Q: The target is ribonuclease H from Bacillota, possibly a single domain of it, with the sequence MRGVSIYCDGGVRGNGKENNLGAWAYTVEIDRDLYSNSKVVINTTNNIMEMTACIEALKSLDDYDLQVTIQTDSSYLLQGATNWIINWKKNDWMRGVNKDQPVLNKELWQELDELCSKFAKVEWVKIKGHSGNHGNELVDAMVNKVMDEYLEKEGGLNVN

The starting design is a 64-residue minibinder with the sequence QIEFESEDDAKQHLFIVAASAENDVSRYLDDAKEANPGEEPSEIVKAAQALAKALSKLIKELEQ

Predicted starting complex, target first:
Amino acid sequence: MRGVSIYCDGGVRGNGKENNLGAWAYTVEIDRDLYSNSKVVINTTNNIMEMTACIEALKSLDDYDLQVTIQTDSSYLLQGATNWIINWKKNDWMRGVNKDQPVLNKELWQELDELCSKFAKVEWVKIKGHSGNHGNELVDAMVNKVMDEYLEKEGGLNVN
Amino acid sequence: QIEFESEDDAKQHLFIVAASAENDVSRYLDDAKEANPGEEPSEIVKAAQALAKALSKLIKELEQ
Repeated sequence: MRGVSIYCDGGVRGNGKENNLGAWAYTVEIDRDLYSNSKVVINTTNNIMEMTACIEALKSLDDYDLQVTIQTDSSYLLQGATNWIINWKKNDWMRGVNKDQPVLNKELWQELDELCSKFAKVEWVKIKGHSGNHGNELVDAMVNKVMDEYLEKEGGLNVN
Repeated sequence: QIEFESEDDAKQHLFIVAASAENDVSRYLDDAKEANPGEEPSEIVKAAQALAKALSKLIKELEQ
């Protein structure tokens, strides 16, 4: 069974502000091939970008007889995918003591869960941000680059 | 061990802790209800219910 290695990252400038600028990026390494993608998204959150990076990386694969290893520095993505989702699925995607609070980003979590279920094995690896991990530094740089390029085209709009 | 580079990093960490705690407390409460159907809540169960409600409020304030 072949292995595939994914690094994913996302970020936002002006998080919590309207019309902020975000981006997601991933790298996929399978056999000796490496490919990547990234995209700017307006009016989003750090957590949505982290999830979207992972979803897009998984959607790029067309072989499901794979052991997929997903590396992320996002505690949100890691905790949701490996822990919180267990109860969410049992409770029809509701949370809280009375099961009356909708799960935030429910549709993205459902899509991620469905995608992961297609592969032979999915393993999640937590990486520490700014730790010198080369793959994580690459996706972080890609996120910043695509946002910088977007801002240059818009005539120097500055987003925190 | 955790170093926060910004207020946003601190809020994100707090959100993760709160969400994980709510998840764990809710599981405990579900298990307690299943094990003792129809029984009055113990003092531990009452305290866990109050904690879960407070965590739910905090989570809503921290969500992004």

Where do they meet?

A: The target's site includes Asn47, Ser75, Tyr76, Trp84 and Asn87 in helices, and Asn15, Thr45, Arg95, Gly96, Val97, Lys99 and Leu104 in loops. The binder's first helix runs along Tyr76 and Trp84, while its second helix and tail meet the loops. All structures and outcomes here come from computation, not from experiment. Each candidate is compared with the reference, the best design so far, which is initially the starting one.

Q: Is the binder weaker or stronger with I16L/L29I?

A: Weaker, by prediction, so the reference stays. Both edits are in the binder's first helix. Leu16 rests against the target's Ser75, Tyr76 and Trp84, as isoleucine does, and position 29 only grazes the target's Val97 with either side chain. The binder's Gln49 even gains contact with Val97, so the contacts do not explain the decline.

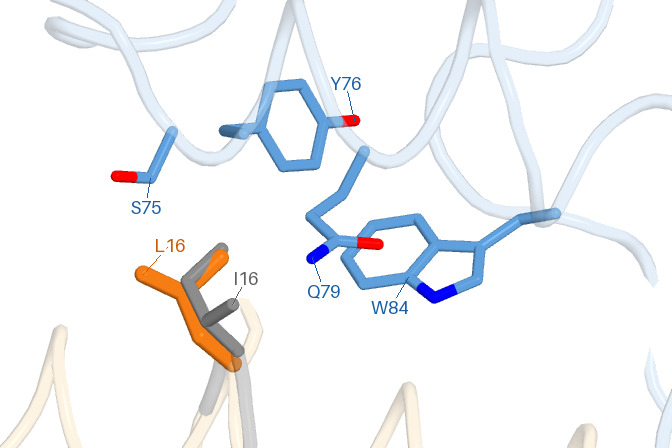
I16L is shown near the target's Ser75, Tyr76, Gln79 and Trp84, with the old side chain gray, the new one orange and target residues blue. Throughout, dashed lines are the polar contacts of just the one model drawn; the text counts only contacts that most of the models share.

Q: Is E5R/R27P favourable or unfavourable for binding?

A: Neither; it looks neutral in the model, and is not kept. The binder's Glu5, in its opening loop, brushes the target's His130, while Arg5 finds no lasting partner. Arg27 skims the target's Asn83 and Asn87, and Pro27 only Asn87. Proline often disrupts helices, but no net cost shows here.

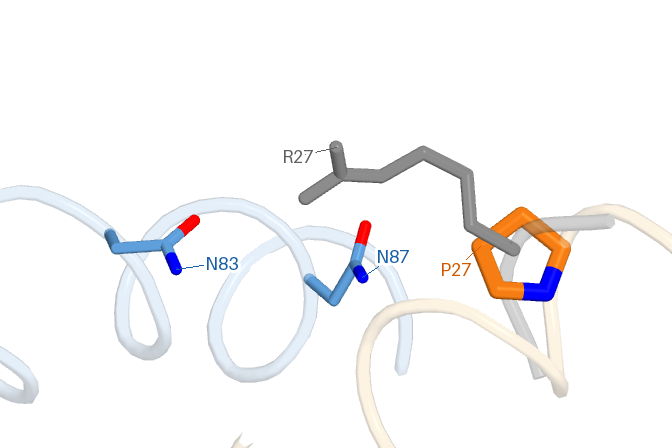
R27P is shown beside the target's Asn83 and Asn87.

Q: Does binding drop with A19Q/S56G?

A: No, predicted binding holds steady, and the reference stands. In the binder's first helix, Gln19 leans on the target's Trp84 just as alanine does, so the longer polar side chain finds no new partner. In the second helix, Gly56 keeps serine's faint contact with the target's Arg95 but not with Gly96. The binder's Gln64 loses its hydrogen bond to the target's Asn15.

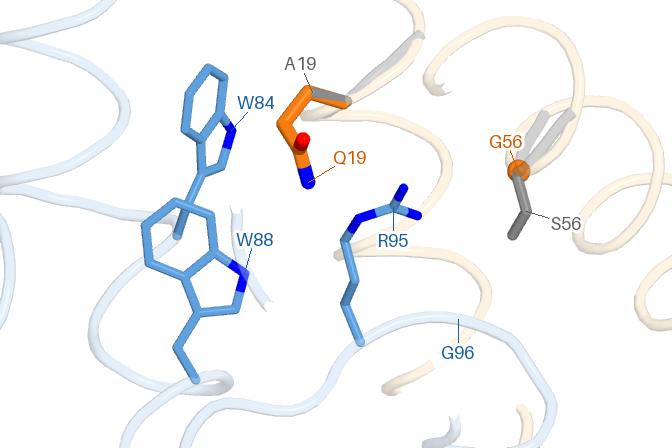
A19Q and S56G are shown with the target's Trp84, Trp88, Arg95 and Gly96.

Q: What consequence does E63R have?

A: Predicted binding becomes much weaker, and the edit is discarded. Glu63, in the binder's tail, forms a salt bridge with the target's Arg95 and lies against Leu104. Arginine keeps the Leu104 contact but loses the bridge, and the binder's Gln64 lets go of the target's Asn15. Replacing Arg95's negative partner with a positive charge is the likely cause.

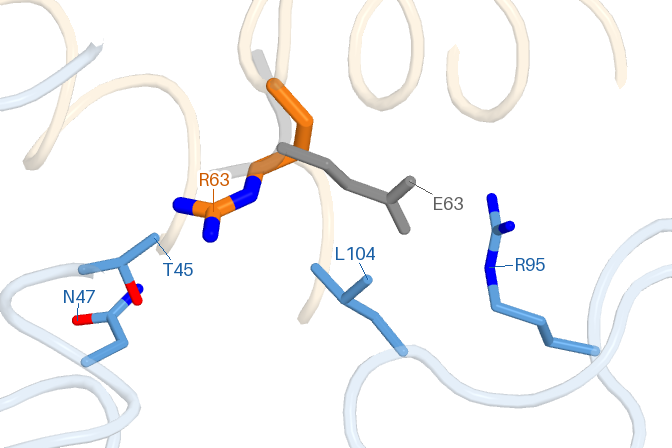
E63R is shown among the target's Thr45, Asn47, Arg95 and Leu104.

Q: Weaker or stronger with R27M?

A: Neither, according to the model, so Arg27 stays. Like arginine, methionine makes only glancing contact with the target's Asn87. The binder's Leu29 settles against the target's Val97, while its Asn23 gives up packing and a backbone hydrogen bond with Asn87. These shifts may offset each other.

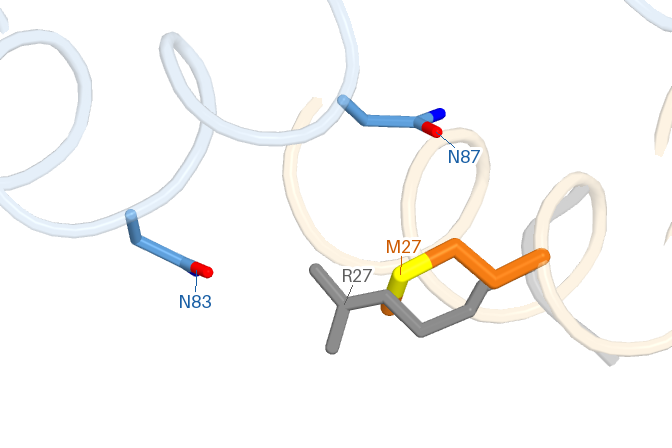
R27M is shown next to the target's Asn83 and Asn87.

Q: Is I16V/K60D favourable or unfavourable?

A: Unfavourable in the prediction, and the pair is set aside. The binder's smaller Val16 still meets the target's Ser75, Tyr76 and Trp84. In the second helix, Lys60 hardly reaches the target's Arg95 and Gln101, whereas Asp60 forms a salt bridge with the former and a hydrogen bond with the latter. The binder's Gln64 loses its bond to the target's Asn15, but that also happens with the neutral A19Q/S56G. The contacts leave this result unexplained.

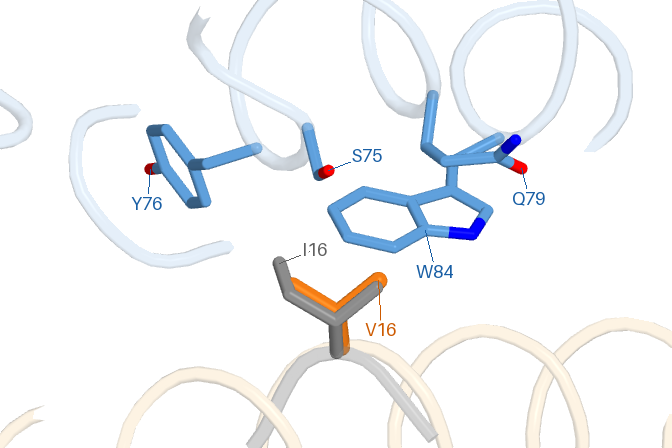
I16V is shown with the target's Ser75, Tyr76, Gln79 and Trp84.

Q: Does binding drop for the S20F/R27V variant?

A: Yes, predicted binding drops sharply, and the reference is unchanged. The model cannot place this binder reliably, so there are no new contacts to read. The binder's Ser20 hydrogen-bonds to the target's Trp84, and phenylalanine would remove that hydroxyl while adding a bulky ring. Since position 27 tolerates proline and methionine, S20F is the likelier cause, though it is not tested alone.

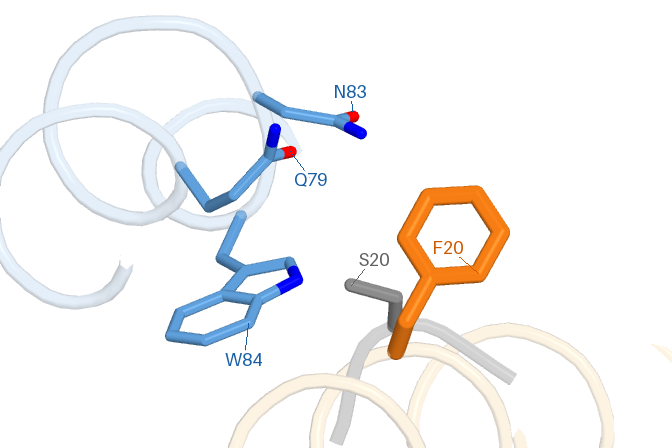
S20F is shown near the target's Gln79, Asn83 and Trp84.

Q: What does Q49M do to binding?

A: Nothing appreciable in the prediction, and it is not adopted. Gln49, in the binder's second helix, just brushes the target's Val97, and methionine makes no stable contact at all. The binder's Phe15 picks up the target's Trp84, without evident benefit. Position 49 seems too peripheral for a hydrophobic side chain to help.

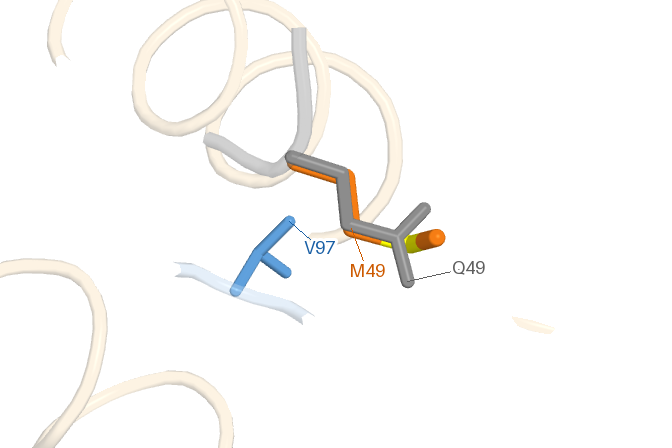
Q49M is shown with the target's Val97.

Q: Is the binder weaker or stronger with A19M?

A: Stronger, by prediction, and this becomes the reference. The binder's Ala19 reaches only the target's Trp84, while methionine extends to Trp88 and Arg95 as well. Its flexible, nonpolar chain probably fills space between the aromatic rings and the arginine. Glutamine, similar in length but polar, makes no such extra contacts in A19Q/S56G.

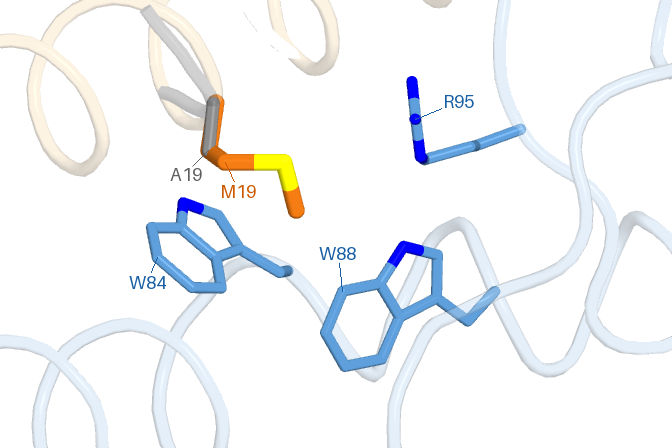
A19M is shown with the target's Trp84, Trp88 and Arg95.

Q: Is F15R/I16E favourable or unfavourable?

A: Strongly unfavourable in the model, so the A19M reference stays. The binder's Phe15 lies against the target's Tyr76, whereas arginine only skims Tyr76 and Leu104. Glu16 retains isoleucine's neighbours and adds a hydrogen bond to the target's Ser75. Charges against this largely aromatic surface probably cost more in lost packing and shed water than that bond repays, though the two edits cannot be separated.

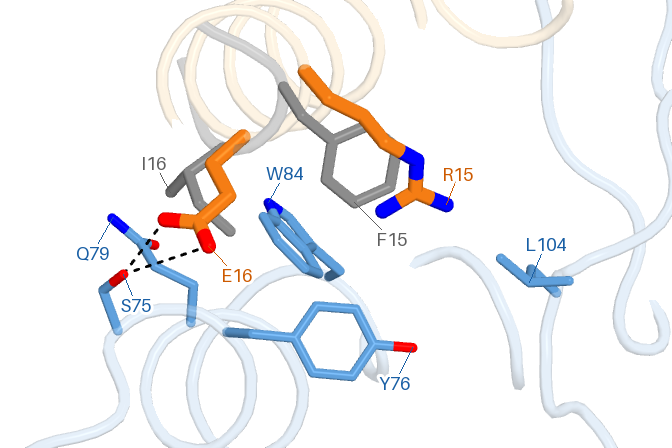
F15R and I16E are shown with the target's Ser75, Tyr76, Gln79, Trp84 and Leu104.

Q: Does binding drop with I16V/R27I?

A: No, predicted binding climbs, and both edits join A19M in the reference. The binder's Val16 keeps the target's Ser75, Tyr76 and Trp84 and adds Gln79. In the outgoing reference, Arg27 sits near the target's Lys90, positive beside positive; isoleucine removes that pairing and nestles against Asn87. The binder's Gln64 gains contact with the target's Thr45, while its Lys53 leaves Val97. Relieved repulsion and better packing are plausible reasons, but neither edit is isolated, and I16V also appears in a weaker candidate.

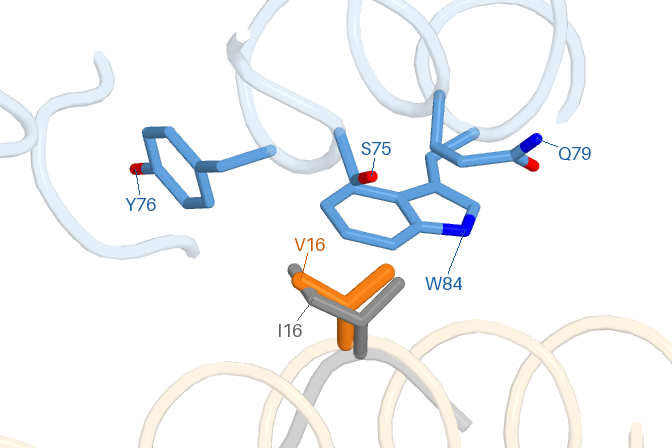
I16V is shown beside the target's Ser75, Tyr76, Gln79 and Trp84.

Q: What consequence does K60N have?

A: None; predicted binding is essentially unchanged, and Lys60 stays. Asparagine turns lysine's faint contacts with the target's Arg95 and Gln101 into hydrogen bonds, and the binder's Lys53 and Ser56 gain contact with Val97 and Gln101 respectively. As with Asp60, new polar bonds here come without improvement, perhaps because they merely replace bonds to water.

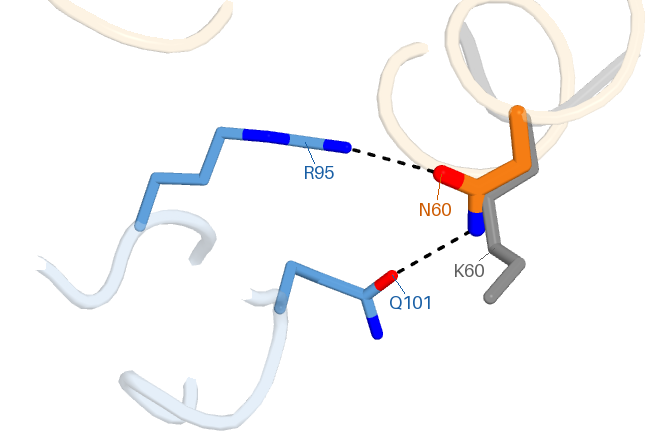
K60N is shown with the target's Arg95 and Gln101.

Q: Weaker or stronger with D8E?

A: Neither, in the prediction, so it is left out. Asp8, early in the binder's first helix, has no consistent partner. The longer glutamate hydrogen-bonds to the target's Asn15 and Asn46, while the binder's Gln64 slips off the target's Thr45. Again, extra polar contacts bring no net gain.

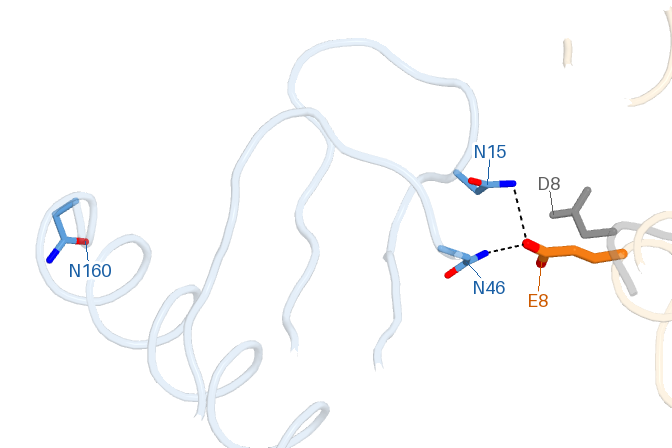
D8E is shown with the target's Asn15, Asn46 and Asn160.

Q: Is F15L/S20T favourable or unfavourable?

A: It looks neutral in the model, and the reference holds. Both edits preserve the chemistry: the binder's Leu15 still covers the target's Tyr76, and Thr20 keeps a hydroxyl bonded to Trp84. Elsewhere, the binder's Lys53 and Ser56 gain contacts, while its Met19 and Gln64 lose the target's Arg95 and Thr45 respectively.

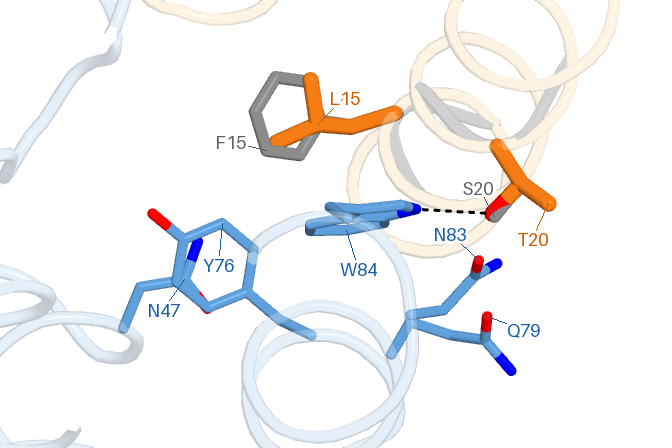
F15L and S20T are shown with the target's Asn47, Tyr76, Gln79, Asn83 and Trp84.

Q: Does binding drop for the E22R variant?

A: Yes, it drops steeply in the prediction, and the edit is discarded. Glu22, in the binder's first helix, forms a salt bridge with the target's Arg95 and touches Gly96. Arginine instead puts a like charge beside Arg95, and the binder's Met19 and Ile59 both lose their hold on that residue. Repulsion probably unsettles the whole cluster, which a new hydrogen bond from the binder's Ser26 to the target's Lys99 does not offset.

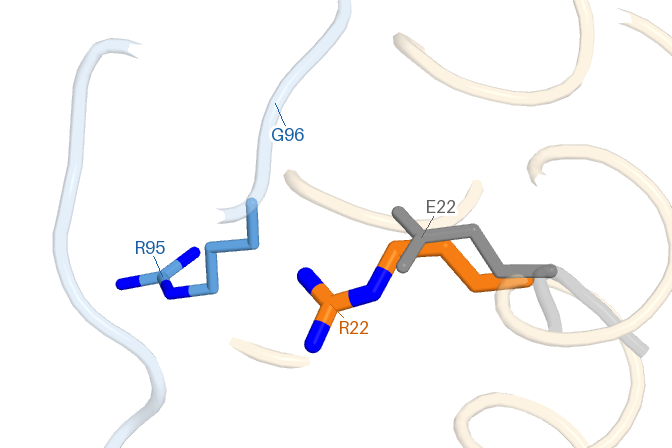
E22R is shown with the target's Arg95 and Gly96.

Q: What consequence does F15L/E63D have?

A: Predicted binding becomes weaker, so the reference stays. The binder's Asp63 keeps its charge and its contact with the target's Leu104, but loses the salt bridge to Arg95, presumably because it is shorter. Leu15 now only grazes the target's Tyr76 and Asn47. The binder's Met19 gains Tyr76, but both it and Ile59 lose Arg95. F15L is tolerated alongside S20T, which points toward E63D without isolating it.

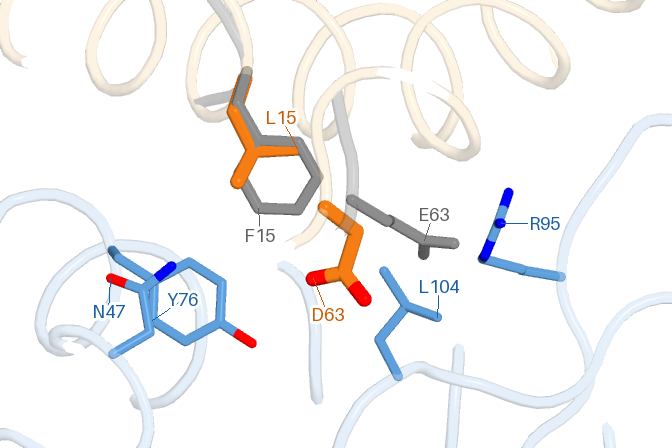
F15L and E63D are shown with the target's Asn47, Tyr76, Arg95 and Leu104.

Q: Is the binder weaker or stronger with E5Y/M19L?

A: Much weaker, by prediction, and the pair is not kept. No trustworthy bound arrangement emerges. The binder's Glu5 only brushes the target's His130, whereas Met19 engages Trp84, Trp88 and Arg95. Branched leucine may fit poorly where slender methionine fits well, but a disruptive Tyr5 cannot be excluded.

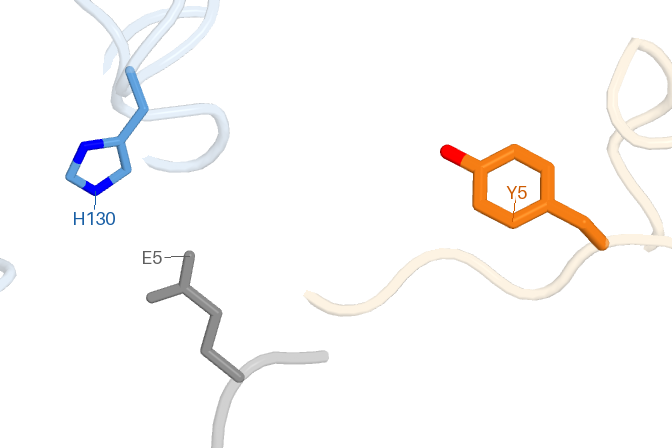
E5Y is shown near the target's His130, with the variant laid onto the earlier design's pose.

Q: Which design is best overall?

A: The one carrying I16V/A19M/R27I, which is predicted to bind better than the start and has a confidently modelled interface. Its sequence is QIEFESEDDAKQHLFVVAMSAENDVSIYLDDAKEANPGEEPSEIVKAAQALAKALSKLIKELEQ

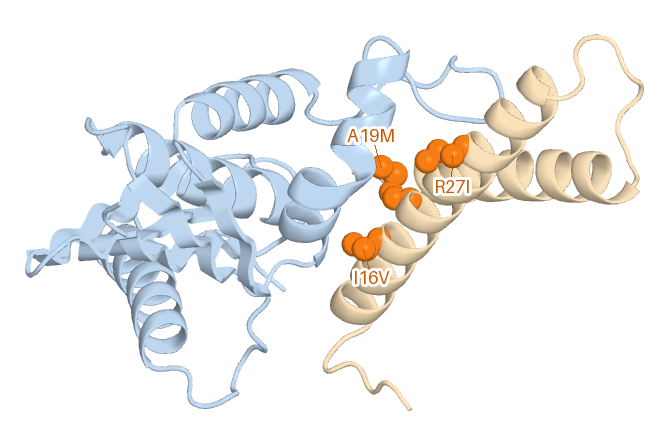
The whole final complex is shown with the target pale blue, the binder pale orange and the side chains that differ from the start as orange spheres.

Q: What does this target want from a binder?

A: The predictions favour nonpolar side chains against the target's Tyr76, Trp84 and Trp88, and acidic partners for its Arg95. On the binder, that means phenylalanine at 15, or leucine in some contexts, valine or isoleucine at 16, and methionine at 19, the only edit that helps when tested alone. Position 20 appears to suit a small side chain with a hydroxyl for Trp84, and Ile27 does well together with Val16. Glutamates at 22 and 63 hold Arg95, with length apparently mattering as well as charge at 63.

The predictions argue most directly against positive charge at 22 or 63. Paired edits also caution against charges at 15 and 16, a bulky ring at 20, and leucine at 16 or 19. Extra hydrogen bonds from positions 8 and 60 bring no predicted gain.